Substitutions at the interface of a nanobody and a MobB domain protein

The target was a protein from Thermoplasmata containing a molybdopterin-guanine dinucleotide biosynthesis protein B (MobB) domain. The site comprised its N-terminus, two neighbouring loop segments and the helix near its C-terminus.

Target sequence: MNPTCIGIYGKSNTGKTSLIVDIIKKLSDEEIKVATIKITNKEIGMDREDKDTWKHKTAGAELVVFSSATDTDFLINRKIRTNDILNHIGKFGKYDIIIIEGANEQNIPKIRLGDIKKRQNTIYTYTGDFDEVIKIIKNIIKER

The starting binder was a nanobody of 112 residues: EVQLVESGGGLVQAGGSLRLSCVASGIISSNSLMAWYRQPPGNERDWVATIFADLISYADSVKGRFTVSRDNAKNTLYLQMNSLEPEDTATYYCWDYRNNIWGQGTLVTVSS

Predicted starting complex, target first:
């Protein structure tokens, strides 16, 4: 079975993150469980140089786990292919939909924002109709 | 278990037409996300078109020449290919999103 996912892509500052946030709020209000992936080509991480976890990383740890009273962060110190991330997400919980910001893989159905060159398997171009985006996502969930 | 079987490929001259069929041997929802891909000789698979419920989307290279349709009674997805060009030469594959299943492919050769 394919992971239930949809990509959202567009140029920087086209409102991708804002749209995704609005989608998450709408789906979460309806008790639909959402996971997300953000893909970037930038050589950056979420961890900072002044953290103990950064010290573990620079000392050579290949995986660092930060576990607090409220949160768990898995910091994997290598690039993982998107399809491998998708296949492993189910080990962390049961999610109804995975939303991918910046997807470029040929077999991921995608929504395009703006006039960026159309990527493979683009099923819809967003022009402001939020209700249509929600309908598309709900139909993907229904057809799982 | 769902299986997909493509047919309708063959040799055709440039400017000609072909209709490809993809028959599913299991239950596929009338609203399922399905797609056509093609693999030109020596190249990677490339997206052609996707149908999802009432949404149909095409790659720019085929828009206006190719038409996707579905016959739910026959559990069959079609690709009508008109105004064929030598660059359309490829093995054409049907794909089902939910099951991540590919057909075996059907070869289309377009001669100049």
């Amino acid at each position: 079975m394919n992971p239930t996912c949809i990509g959202i892509y567009g140029k920087s500052n086209t409102g991708k993150t804002s749209l995704i946030v609005d989608i998450i709020k709408k789906l979460s209000d309806e008790e639909i469980k959402v996971a997300t992936i953000k893909i970037t080509n930038k050589e950056i991480g979420m961890d900072r140089e002044d953290k103990d976890t950064w010290k573990h990383k620079t000392a050579g740890a290949e995986l660092v786990v930060f576990s607090s009273a409220t949160d768990t962060d898995f910091l994997i110190n290598r690039k993982i292919r998107t399809n491998d991330i998708l296949n492993h997400i189910g080990k962390f919980g049961k999610y109804d939909i995975i939303i991918i910001e910046g997807a470029n893989e040929q077999n991921i159905p995608k929504i395009r924002l703006g006039d960026i060159k159309k990527r493979q398997n683009t099923i819809y171009t967003y022009t402001g109709d939020f209700d249509e985006v929600i309908k598309i996502i709900k139909n993907i969930i229904k057809e799982r | 278990e769902v299986q997909l079987v493509e047919s309708g490929g063959g040799l055709v001259q440039a400017g000609g037409s072909l209709r490809l069929s993809c028959v599913a041997s299991g239950i596929i929802s009338s609203n399922s996300l399905m797609a056509w891909y093609r693999q030109p000789p020596g190249n990677e698979r490339d997206w052609v078109a996707t149908i999802f419920a009432d949404l149909i989307s095409y790659a720019d290279s085929v828009k206006g020449r190719f038409t996707v349709s579905r016959d739910n009674a026959k559990n069959t997805l079609y690709l009508q290919m008109n105004s064929l060009e030598p660059e359309d030469t490829a093995t054409y594959y049907c794909w089902d999103y939910r099951n991540n299943i590919w057909g075996q492919g059907t070869l289309v050769t377009v001669s100049s």

Every structure and outcome described here was computed, and none was measured. Residues are numbered sequentially along each chain, not by an antibody scheme. Each trial altered the incumbent, the best design up to that point.

Trial 1 made L55T+N99F. Binder L55, in CDR2, lay against I136 of the target helix, while N99, in CDR3, grazed target M1 and N2. The variant ranked worse. F99 rested on target M1, but T55 lost I136 and only brushed I123, and a backbone hydrogen bond from binder Y58 to target K118 disappeared. Threonine may have been too short to reach the helix.

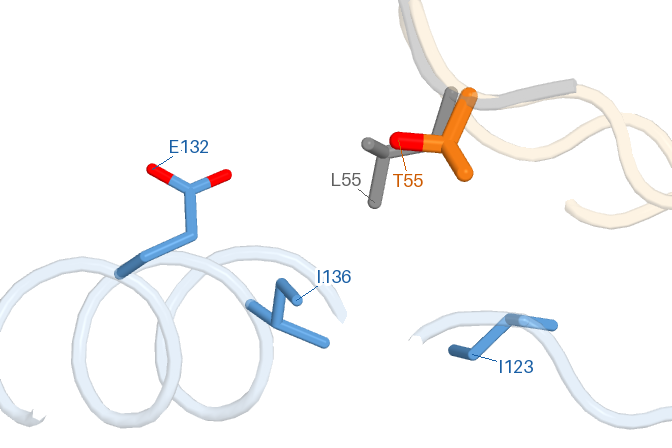
L55T near target I123, E132 and I136, with the old side chain gray, the new one orange and target residues blue. In every panel, a dashed line is a polar contact in that particular model; a bond that most other predictions lack is treated as absent in the text.

Trial 2 combined S32Y+W95H+R98M. Binder S32, in CDR1, skimmed target E143. In CDR3, W95 packed against target N107, and R98 lay against M1 and R144, hydrogen-bonding to the backbones of N2 and R144. The combination was predicted to be strongly deleterious. No reliable pose emerged, though losing an arginine that bridged both ends of the target chain was a plausible cost.

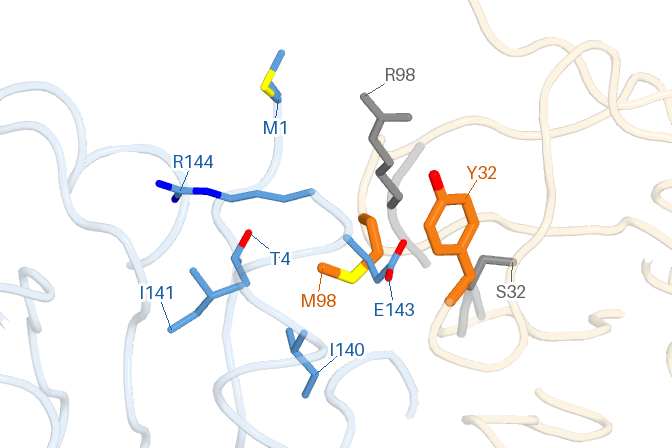
R98M and S32Y, with target M1, T4, E143 and R144.

Trial 3, S32H+W95L, again replaced the serine beside target E143 and the tryptophan on target N107. It ranked far worse. Neither new residue held a steady contact, and the binder shifted, losing hydrogen bonds from its S29 to target E143 and its Y37 to the backbone of target Q106. The broad indole may have helped seat the binder, or histidine may have fitted poorly.

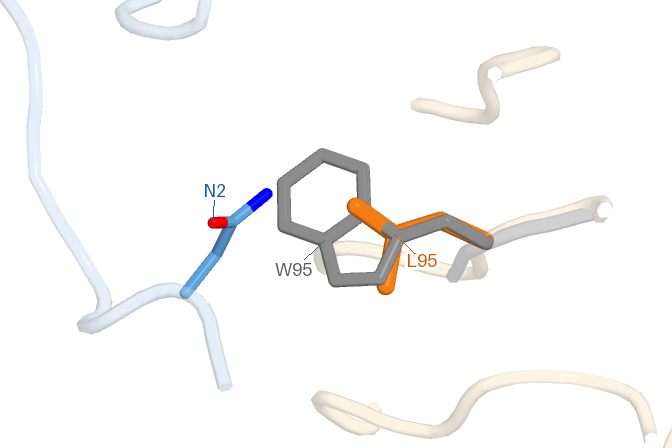
W95L near target N2, with the earlier binder laid onto the new pose.

In trial 4, S57F+R98L changed the bridging arginine and a CDR2 serine that packed on target I123 and hydrogen-bonded to the T122 backbone. The result was far inferior by the score and could not be placed with confidence. Neither new side chain can form the hydrogen bonds of its predecessor, which may have contributed.

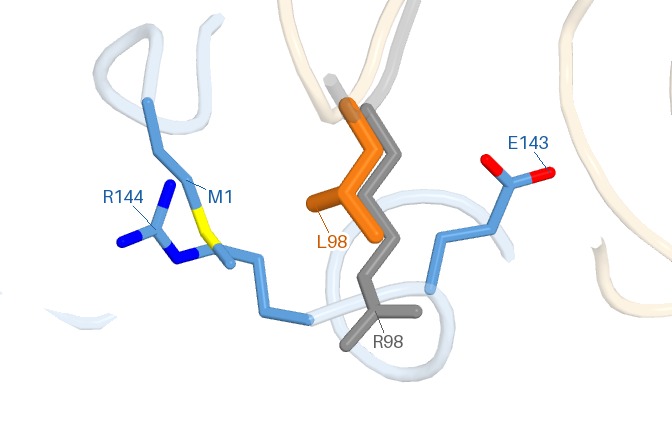
R98L beside target M1, E143 and R144.

Trial 5 introduced N31L+N99I at the rim, where binder N31 lightly touched target E143 and N99 the target's N-terminus. This pair ranked far worse. Neither hydrophobic residue found a lasting partner, and binder S29 lost its hydrogen bond to E143. These modest contact changes did not explain so large a decline.

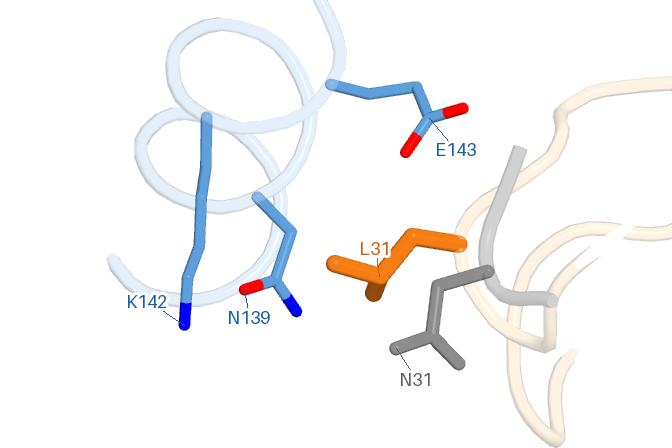
N31L with target N139, K142 and E143.

Trial 6 made S32A+L55F+S57A, at residues facing target E143, I136, and T122 and I123, respectively. The set was predicted to be deleterious. F55 covered target E132 and I136, and binder D54 gained a salt bridge to target K135. However, A57 lost the hydrogen bond to T122, and binder W47 left target K118. The added contacts apparently did not repay the losses.

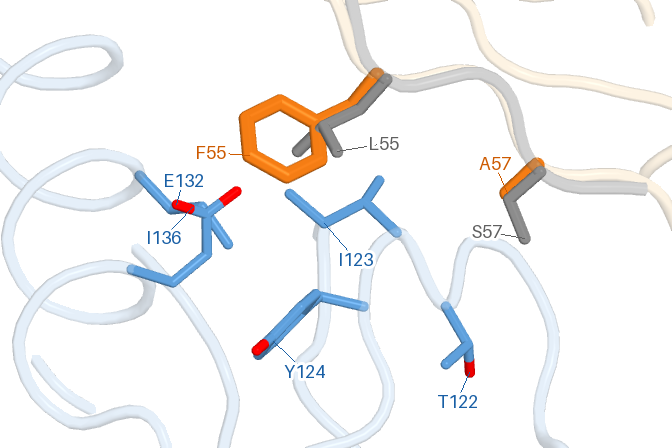
L55F and S57A among target T122, I123, E132 and I136.

Trial 7 tested F52E+Y97W. Binder F52, in CDR2, lay on target N139 and I140. Y97, in CDR3, packed against target N2 and P109, bonded to N2 through its backbone, and hydrogen-bonded to the backbones of P3 and C5. The variant ranked far worse, with no dependable pose. Placing a carboxylate against nonpolar I140 was probably costly.

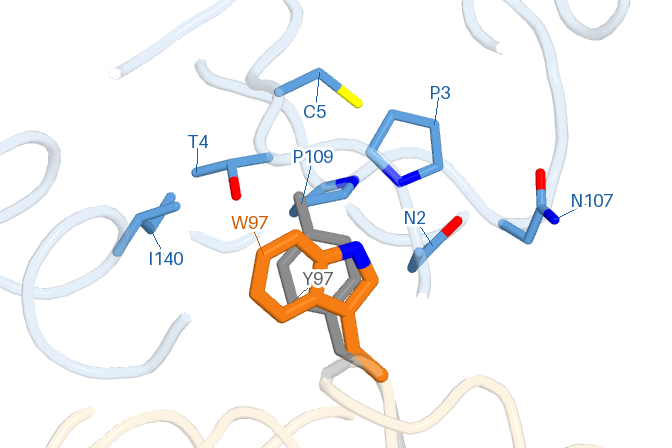
Y97W laid onto the earlier design's pose, near target N2, P3, C5 and P109.

Trial 8, D54K+Y97W, paired the same replacement of the tyrosine with a charge reversal at a CDR2 aspartate that scarcely reached target K135. It ranked better and became the incumbent. K54 made no steady contact. W97 gave up the bonds to target P3 and C5 but kept N2 and P109, reached I140 and hydrogen-bonded to the N107 backbone. The larger ring probably spanned the gap between loop and helix, although neither substitution was tested alone. The result also pointed to F52E as the likely liability in trial 7.

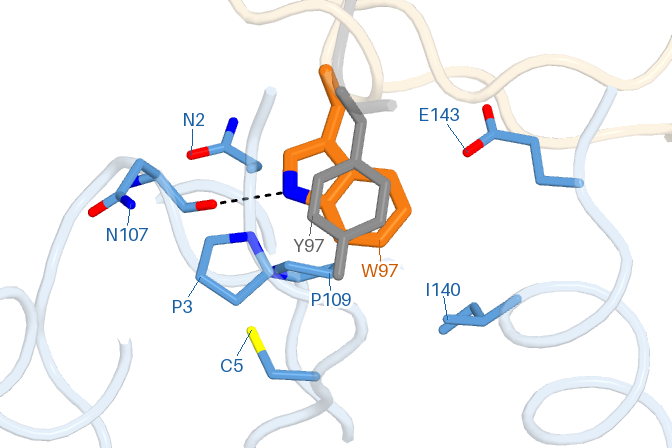
Y97W with target N2, N107, P109 and I140.

Trial 9 applied S32V+T50R. Binder S32 still bordered target E143, while T50, in CDR2, hydrogen-bonded to N121 and packed on I123. By the score this design was far inferior, and its pose was uncertain. A long, charged arginine may not have fitted the space occupied by threonine.

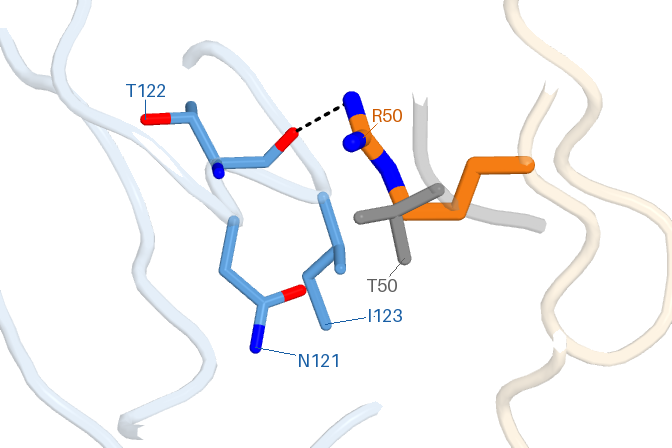
T50R beside target N121, T122 and I123.

Trial 10, W97K+R98S, replaced the tryptophan on target N2, P109 and I140 and the arginine that now engaged M1, N2, T4 and I140. The pair was predicted to be highly deleterious, and no convincing complex was obtained. Lysine and serine presumably could not supply the packing of the two large CDR3 residues.

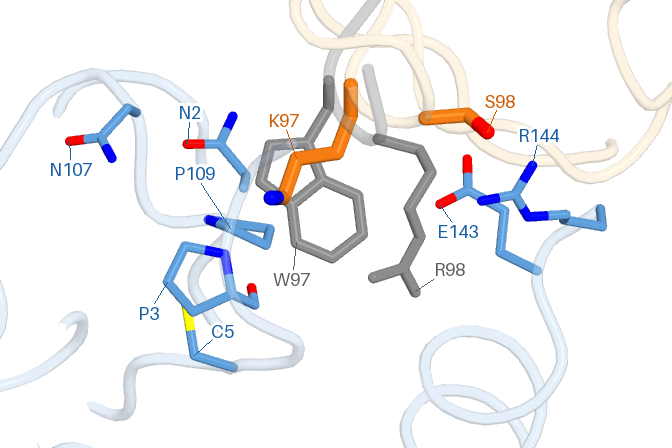
W97K and R98S laid onto the earlier design's pose, with target N2, P109, E143 and R144.

In trial 11, S57W+W97V altered the serine against target T122 and I123 and the tryptophan reaching P109 and I140. It ranked far worse and lacked a trustworthy pose. Crowding at position 57 and a cavity at 97 were both possible causes.

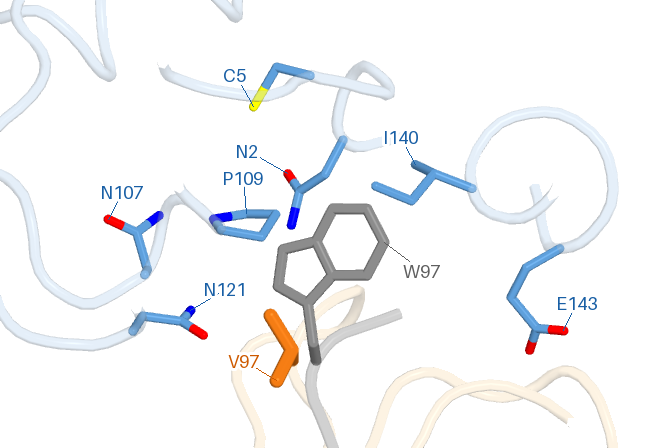
W97V near target N2, N107, P109 and I140.

Trial 12 made S32A+L55N, where serine skimmed target E143 and leucine lay on I136. The variant was superior by the score, and both substitutions were carried forward. A32 remained marginal, whereas N55 hydrogen-bonded to target E132. Framework residue Y37 now bonded to target Q120 and to the side chain of Q106 instead of its backbone, while binder D46 lost Q120. Because S32A had also appeared in trial 6, the comparison suggested that an amide suited this acidic spot better than phenylalanine, though retaining S57 could also have mattered.

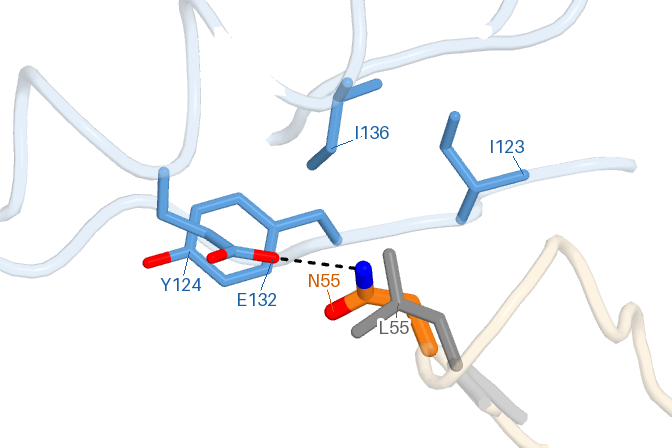
L55N with target I123, Y124, E132 and I136.

Trial 13 tested S57K+N99M. Binder S57 now packed on target I123 and bonded to its backbone, and N99 just reached M1. The design ranked far worse. K57 spread across target T122, I123 and Y124, and M99 rested on M1, but binder N55 lost its bond to E132 and binder Y37 its bonds to Q106 and Q120. The extra bulk seemed to gain packing at the expense of polar contacts.

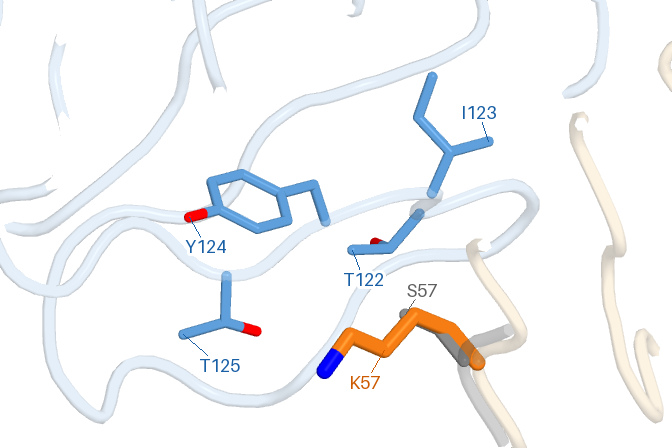
S57K alongside target T122, I123, Y124 and T125.

Trial 14 combined N31R+S57G+Y58T. Binder N31 grazed target E143, S57 held I123, and Y58 bonded through its backbone to K118. The set was predicted to be beneficial and became the incumbent. T58 kept the backbone bond, G57 only brushed target T122 and I123, and binder N55 settled against I123 and I136. Removing the side chain at 57 may have let CDR2 sit closer. R31 lay near the like-charged target K142, which offered no explanation for the gain.

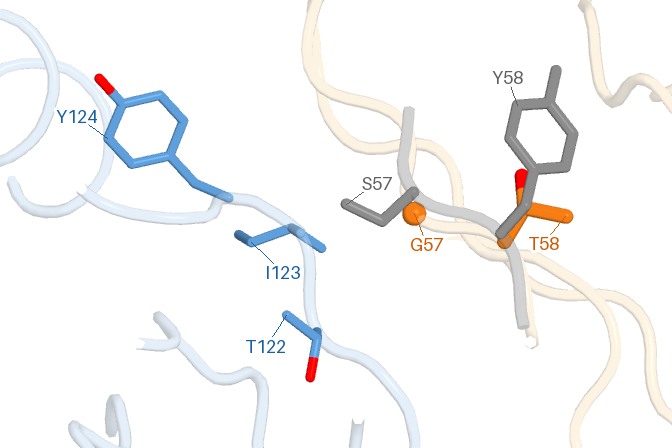
S57G and Y58T near target T122, I123 and Y124.

Trial 15 made F52L+I56R+W97H. Binder F52 contacted target I123, N139, I140 and E143, I56 skimmed I123, and W97 covered N2, P109 and I140. The outcome was far inferior by the score. R56 stayed peripheral and L52 lost E143. H97 gained a hydrogen bond to E143 but surrendered P109, I140 and the bond to N107. The smaller side chains at 52 and 97 probably left the centre of the interface underfilled.

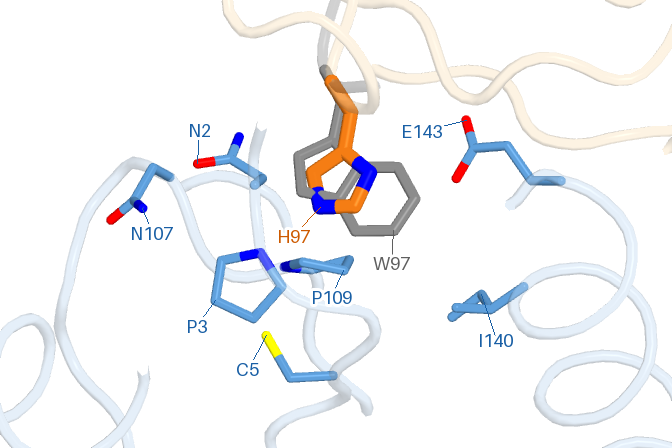
W97H with target N2, P109, I140 and E143.

The best design was that of trial 14, carrying N31R+S32A+D54K+L55N+S57G+Y58T+Y97W. It ranked far better than the start, and its interface was predicted with confidence.

Final sequence: EVQLVESGGGLVQAGGSLRLSCVASGIISSRALMAWYRQPPGNERDWVATIFAKNIGTADSVKGRFTVSRDNAKNTLYLQMNSLEPEDTATYYCWDWRNNIWGQGTLVTVSS

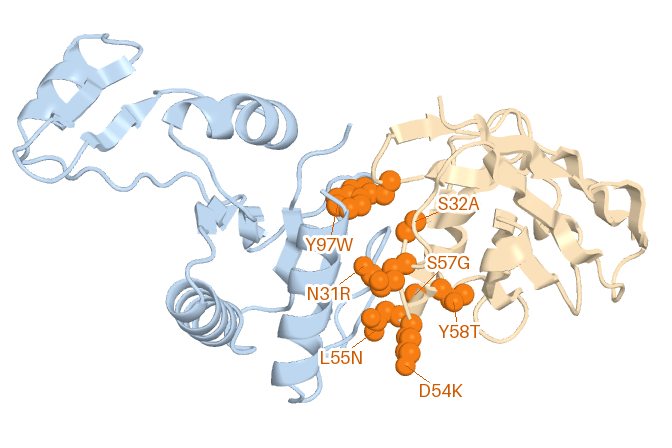
The whole final complex, with the target pale blue, the binder pale orange and side chains that differ from the start as orange spheres.

Against this target, the predictions favored large aromatic residues at the centre of the binder: W97 on target P109 and I140, F52 between I123 and the helix, and W95 on N107. Around them, binder R98 joined the target's termini and S29 bonded to E143, while Y37, W47, T50 and D60 held the target loop from K118 to I123. The preferred CDR2 offered an amide at 55 to target E132 and had glycine or serine at 57. Since substitutions always came in groups, individual preferences remained inferences. With that caution, the predictions argued against bulk at binder positions 32, 50 and 57, an acid at 52, smaller residues at 52, 95, 97 and 98, and hydrophobic replacements at rim positions 31 and 99.